# A nanobody against a Spiruromorpha Apple domain-containing protein

The surface this nanobody covers combines a loop-and-strand stretch with exposed backbone and several hydrophobic side chains. It belongs to an Apple domain-containing protein from Spiruromorpha. All structures and binding outcomes here are computational predictions, and none has been measured.

Target sequence: NDDLFFADCVSGFSPHIEIIEGIQVIAQSLATFHANTLETCFDACIKNTLVNDNVLPVVCRSAHYDSISKFCLLFSTSIAPVGNAHYISNNNVIYMEKICISDRANSYCTKALRRIPQYILVGHATAVIDVKSQSQCIEICLLSMETVGFTCRSVMHFYEFRKANCILNQDSARTDPEYFTSEQELRVDYIELEECFISGIL

Starting nanobody: QVQLQESGGGLVQAGGSLRLSCVASGRTDGLKNMVWFRQAPGKERKFVAAINFDRTFYAESVKGRFTISRDNAKNTVHLQMNSLKPEDTAVYYCHSKDVVTGEDYWGKGTQVTVSS

Co-folded model of the target and the binder:
Amino acid sequence: NDDLFFADCVSGFSPHIEIIEGIQVIAQSLATFHANTLETCFDACIKNTLVNDNVLPVVCRSAHYDSISKFCLLFSTSIAPVGNAHYISNNNVIYMEKICISDRANSYCTKALRRIPQYILVGHATAVIDVKSQSQCIEICLLSMETVGFTCRSVMHFYEFRKANCILNQDSARTDPEYFTSEQELRVDYIELEECFISGIL
Amino acid sequence: QVQLQESGGGLVQAGGSLRLSCVASGRTDGLKNMVWFRQAPGKERKFVAAINFDRTFYAESVKGRFTISRDNAKNTVHLQMNSLKPEDTAVYYCHSKDVVTGEDYWGKGTQVTVSS
């Protein structure tokens, strides 16, 4: 069998979805098709199969969906920091990316993680830690009462640094919008947990 | 209880410099974040510069001209403002959110006026 079936994640980890609004990927796609809904588009990437049950030749790492044209594009790569795919801004397009999170951090919440590149929440850093990956930054936030002793609602991951590169906030852009501002020099992702991750209530 | 007090404002000609200070008093051990905001008359309050633990951040309009720094021995945060422009005219406020209690503290503000 020359077809290698790659799991989304190594054993003990499960794929979670990061969503970035307004990003259109410029890369060779695995597949291009019309999808009636964003969910149909993203499910194809999540399941590594097309709507007609044709299996993709490689693992889908990311996708984008244009809400006007209804085009869904699936990709075997992703944007920084995990991949290096080029992208442009387009307010009609929503981008998703799979990210592997430890099963220990799993919750009843199945919502996507809201990711906003090049934004920061100033003045709300509750803890600063060193992480090896964006996944690790998110995992510590998901397990925050156990790991850091407070309820983490958002993180900032400075992915070009090795030290002090994960900032954990007990607040979010929703609770403190006046502190949410752009960062144009440092490479950073702001990532926010949906309420169901925090409360454990569906 | 924590109190924040700004100082160092004043009138300066364009191209000049001012150094603002924000002194924290009271129980300051949870004050790891310090943020400078400014508010011009009739405008919304806007972010200027922040120091979160040891990492600094700047609004695009002030990058390269303003520098935030901290003197932990004096519980003071400074904002060095160089190459001042008339559009920097505003009341400057310091803010800190206690990392332990979550409480917000604001100073009363200091006026900066930059003339042509």

Numbering runs sequentially along each chain, without an antibody scheme. Every residue mentioned from 120 upward is the target's, and all lower numbers are the binder's. Initially, the binder's CDR loops lie along I120 to V128, CDR2 also reaches F158 and F161, and the framework meets Y179 and its neighbors. Each step compares a mutation with the parent sequence, the best design so far.

## The target's G123 to T126 stretch

The first step, V99W in CDR3, makes predicted affinity much lower. V99 rests against target T126, whereas the tryptophan variant cannot be docked reliably. The large indole may not fit there.

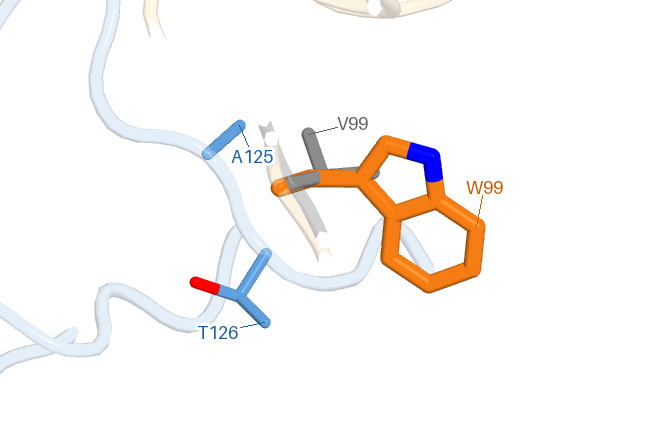
V99W near target A125 and T126, with the old side chain gray, the new one orange and target residues blue. These views use one predicted model apiece and draw its polar contacts as dashes; the description keeps to bonds found in a majority of the models.

With N33H in CDR1, predicted affinity decreases sharply. N33 nestles against target G123 and A125 and hydrogen-bonds to the backbone of both. Histidine is also polar, but bulkier, and the resulting binding pose is uncertain.

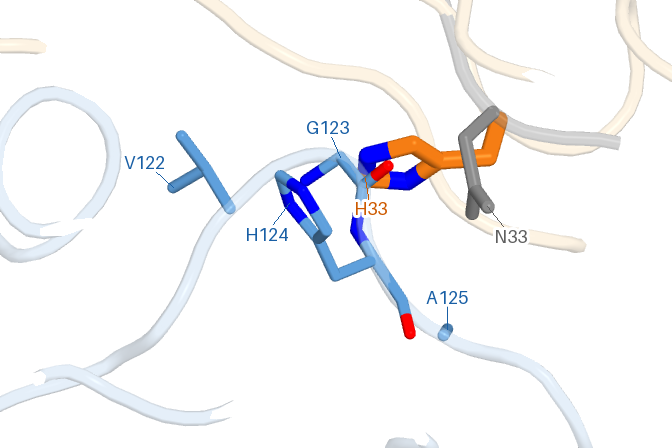
N33H laid onto the parent's pose, beside target V122 to A125.

N33Q is predicted to bind far worse. Glutamine keeps the amide but extends it by a carbon, perhaps overshooting the backbone that N33 reaches. No trustworthy complex emerges.

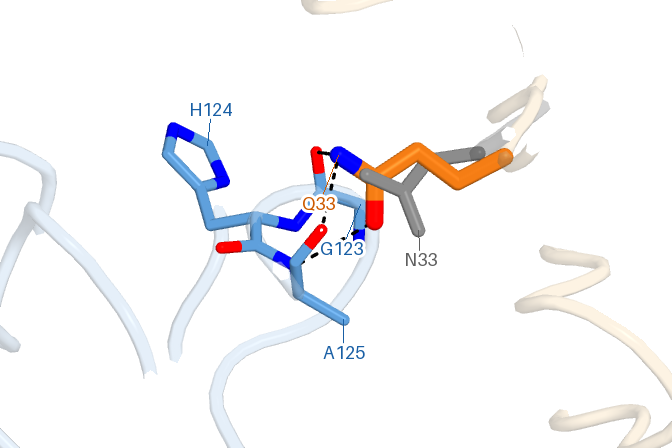
N33Q beside target G123, H124 and A125.

For N33T, predicted affinity is much lower. Threonine is small and polar, yet no clear arrangement replaces the contacts with G123 and A125. Its branch near the backbone may be awkward here. The starting design remains the parent sequence.

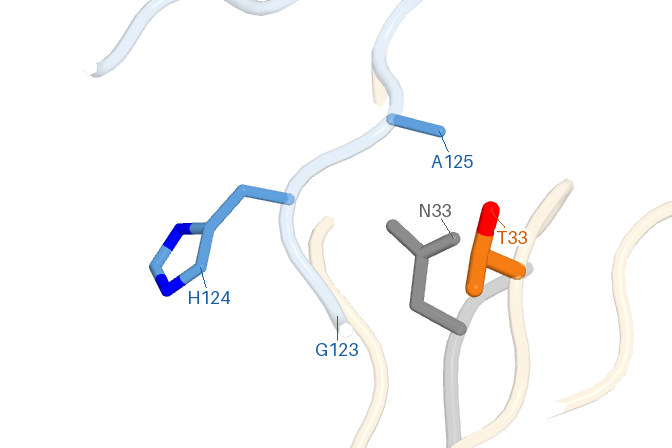
N33T with target G123, H124 and A125.

## CDR3 near target H124 and D176

D104R increases predicted affinity greatly and is carried forward. The aspartate has no lasting target contact, while arginine forms a salt bridge with D176 and hydrogen bonds to H124 and Y179. Framework K63 loses its contact with E185. The mutation both adds contacts and removes a negative charge near target acids, and this step alone cannot separate those effects.

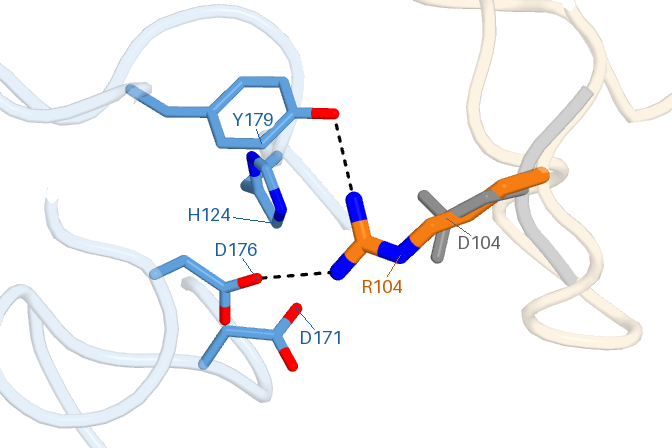
D104R among target H124, D171, D176 and Y179.

## CDR1 and CDR2 on the backbone and hydrophobic patch

On this new parent sequence, N33I is predicted to bind much worse. Isoleucine's branched hydrocarbon cannot make asparagine's side-chain hydrogen bonds to G123 and A125, and the nanobody's placement becomes unreliable.

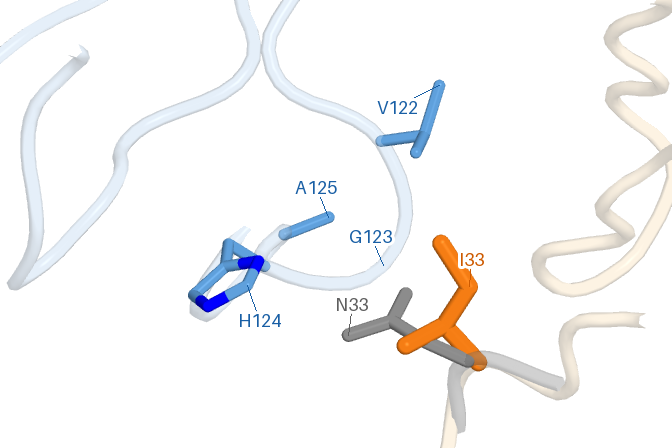
N33I laid onto the parent's pose, beside target V122 to A125.

Predicted affinity is lower with F57I in CDR2. In this parent, the phenyl ring lies against target I120 and F158. Isoleucine keeps I120 and reaches V122 but loses F158, while framework F37 loses E178. An aromatic ring probably spans this hydrophobic patch better.

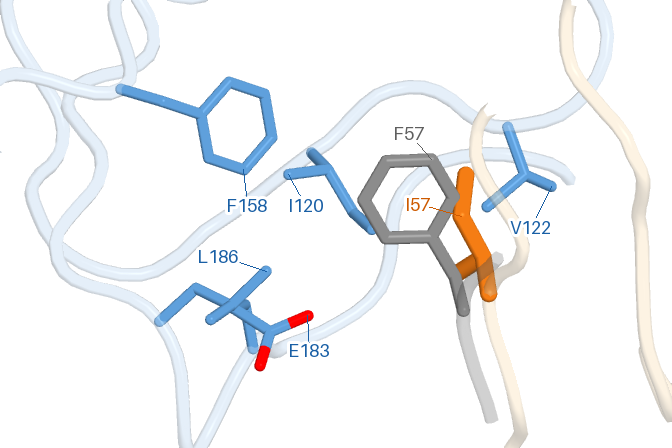
F57I with target I120, V122 and F158.

R55G, also in CDR2, brings a large decrease in predicted affinity. R55 lies against target F158 and F161 and hydrogen-bonds to the A164 backbone, using both its long chain and its polar tip. Glycine offers neither and may loosen the loop. The model finds no dependable binding position.

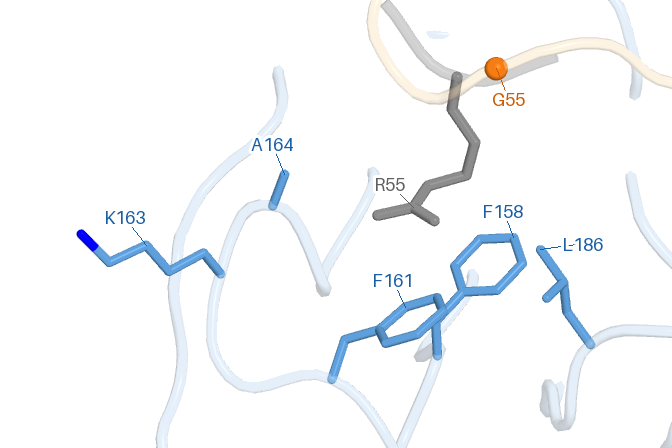
R55G near target F158, F161 and A164.

With N52D in CDR2, predicted affinity is higher, and this variant becomes the parent sequence. Aspartate keeps the hydrogen bond to the G123 backbone but gives up packing against A125. Elsewhere, F57 regains V122, K63 regains E185, and V99 makes a backbone hydrogen bond to Q170. The benefit may come from a subtle resettling of the interface, since the local contacts do not explain it.

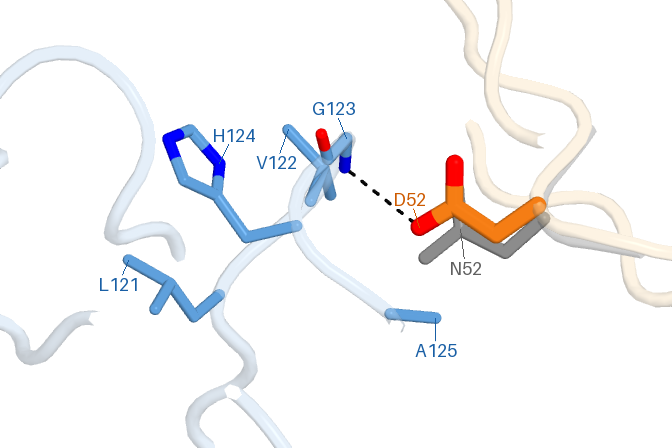
N52D beside target V122, G123 and A125.

D52L is predicted to bind far worse. Leucine trades the hydrogen bond to G123 for hydrophobic contact with V122. Although R55 gains a hydrogen bond to the K163 backbone, N33 loses its own to G123, F37 loses E178, and F57 loses V122. A short polar residue at 52 seems to help seat the surrounding interface.

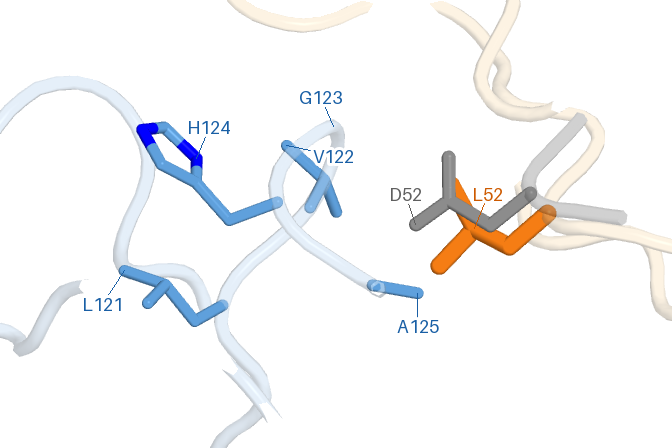
D52L beside target V122, G123 and A125.

## Position 104 and target D176

R104K leaves predicted affinity about the same. Lysine preserves the salt bridge to D176 but drops the hydrogen bond to H124, which therefore appears dispensable. The parent sequence keeps arginine.

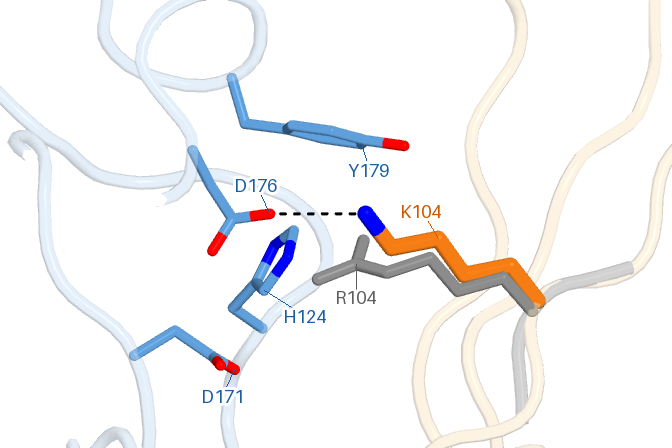
R104K among target H124, D171, D176 and Y179.

Predicted affinity is also essentially unchanged by R104L. Leucine loses both the H124 hydrogen bond and the D176 salt bridge, and makes no persistent contact of its own. This suggests that D104R helps mainly by removing an unfavorable aspartate, however persuasive arginine's contacts look. R104 stays.

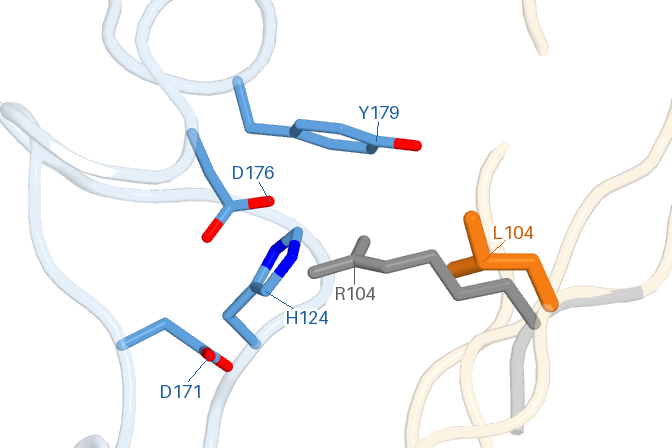
R104L among target H124, D171, D176 and Y179.

## Around target G123, H124 and D171

N33L lowers predicted affinity steeply. Leucine roughly resembles asparagine in shape but has no polar group for the G123 and A125 backbone, and no convincing complex is found. Shape alone appears insufficient.

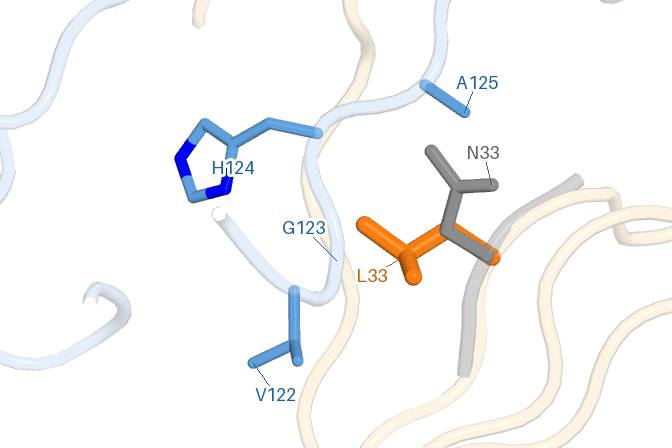
N33L laid onto the parent's pose, beside target V122 to A125.

The CDR3 mutation K97D is predicted to bind much worse. In the parent sequence, K97 leans on H124 and forms a salt bridge with D171. Aspartate instead puts a negative charge close to that acid. R104 picks up a salt bridge to D171, while V99 loses its hydrogen bond to Q170. Repulsion is a likely cause, consistent with position 104.

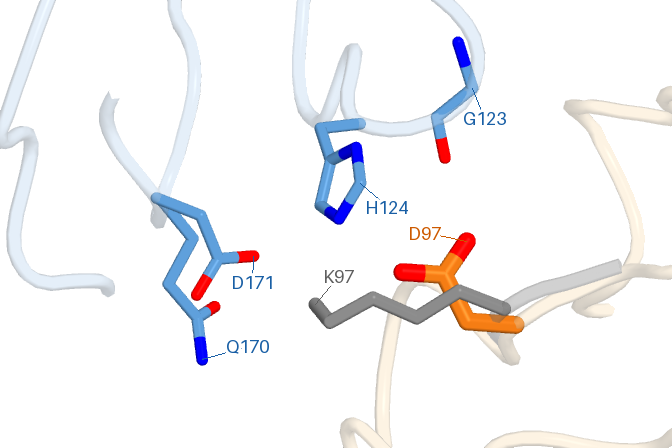
K97D near target H124, Q170 and D171.

## The aromatic contact with target F158

With F57Y, predicted affinity holds roughly steady. Tyrosine covers I120, V122 and F158 just as phenylalanine does, and its hydroxyl adds no evident contact. Alongside F57I, this points to the ring as the useful feature. F57 is retained.

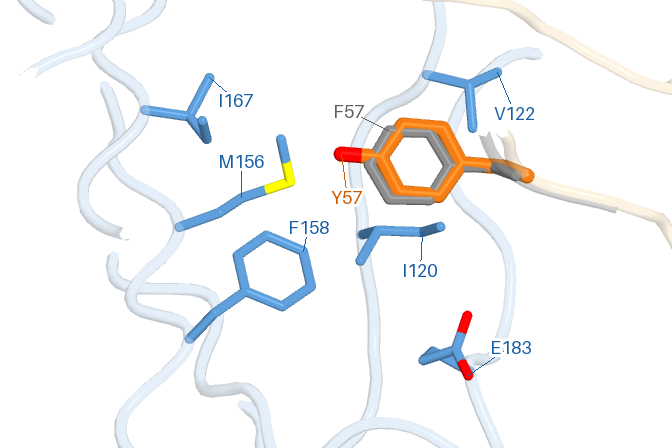
F57Y with target I120, V122 and F158.

## Position 33 against the target backbone

N33H, now in a parent sequence carrying D52 and R104, gives lower predicted affinity. This time there is an interpretable pose: histidine touches G123, H124 and A125 and keeps the backbone hydrogen bond to A125, but loses the one to G123. K97 gains a hydrogen bond to H124 and a salt bridge to D176, V99 meets H124, and R104 loses its bond to H124. The penalty is milder than before, so the surrounding sequence appears to matter.

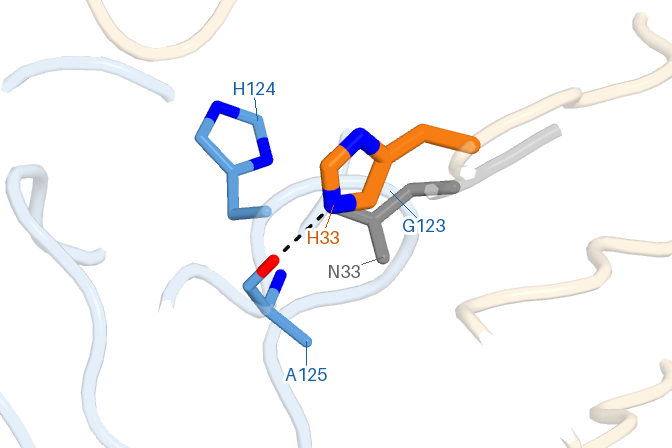
N33H beside target G123, H124 and A125.

N33S is predicted to bind about as well as the parent sequence, which keeps N33. Serine retains only the packing against G123, while D52 gains contact with A125 and F53 with A127. Asparagine's backbone hydrogen bonds are thus not strictly required, perhaps because a small residue lets CDR2 settle closer.

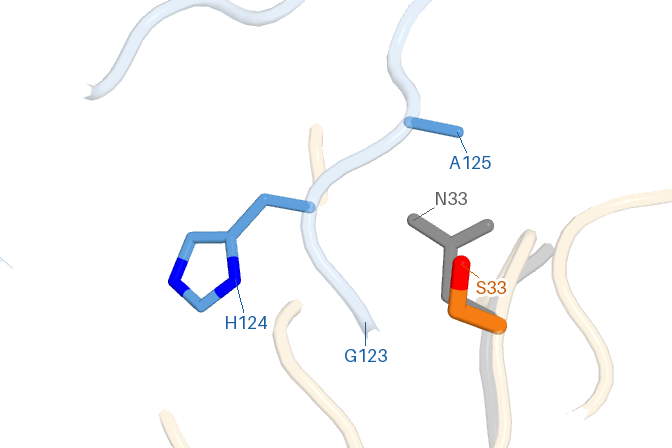
N33S with target G123, H124 and A125.

For N33A, predicted affinity decreases greatly. Alanine likewise keeps only the G123 packing, with the same gains at D52 and F53, so the contacts do not explain its difference from serine. Serine's hydroxyl may suit these polar surroundings even without a steady bond to the target.

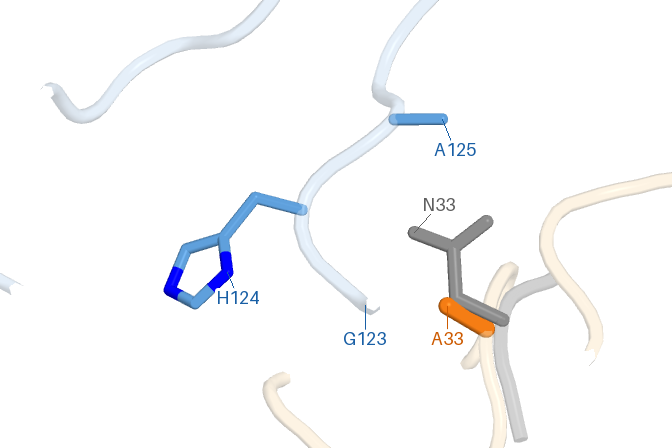
N33A with target G123, H124 and A125.

## The whole interface

The best design overall carries N52D and D104R. Its modelled interface is confident, and its predicted affinity is much higher than the starting nanobody's.

Final sequence: QVQLQESGGGLVQAGGSLRLSCVASGRTDGLKNMVWFRQAPGKERKFVAAIDFDRTFYAESVKGRFTISRDNAKNTVHLQMNSLKPEDTAVYYCHSKDVVTGERYWGKGTQVTVSS

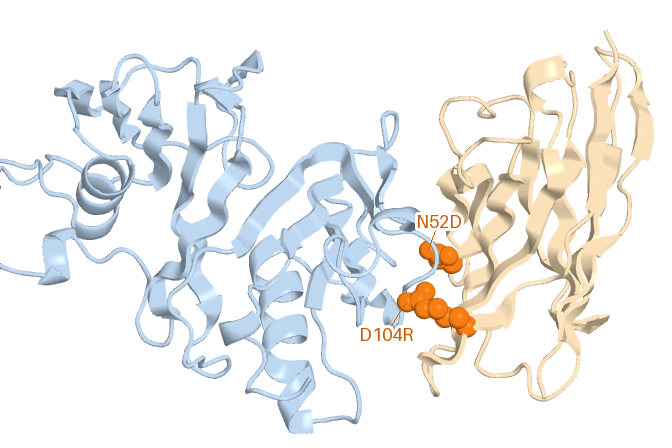
The final complex, with the target pale blue, the binder pale orange and the mutated side chains as orange spheres.

Against the target's G123 to A125 backbone, the predictions favor compact polar residues: asparagine or serine at binder position 33, and aspartate at 52, ahead of asparagine. They disfavor hydrophobic replacements at both, and histidine, glutamine or threonine at 33.

The hydrophobic patch of I120, V122 and F158 is best served by phenylalanine or tyrosine at 57, with R55 kept against F158, F161 and A164. Framework F37 and F47, CDR2 F53 and CDR3 H95 also contact the target, but their preferences are untested.

In CDR3, the predictions favor lysine at 97 and valine over tryptophan at 99, while 104 accepts arginine, lysine or leucine. They argue against aspartate at either 97 or 104, where the binder faces the target's acidic D171 and D176.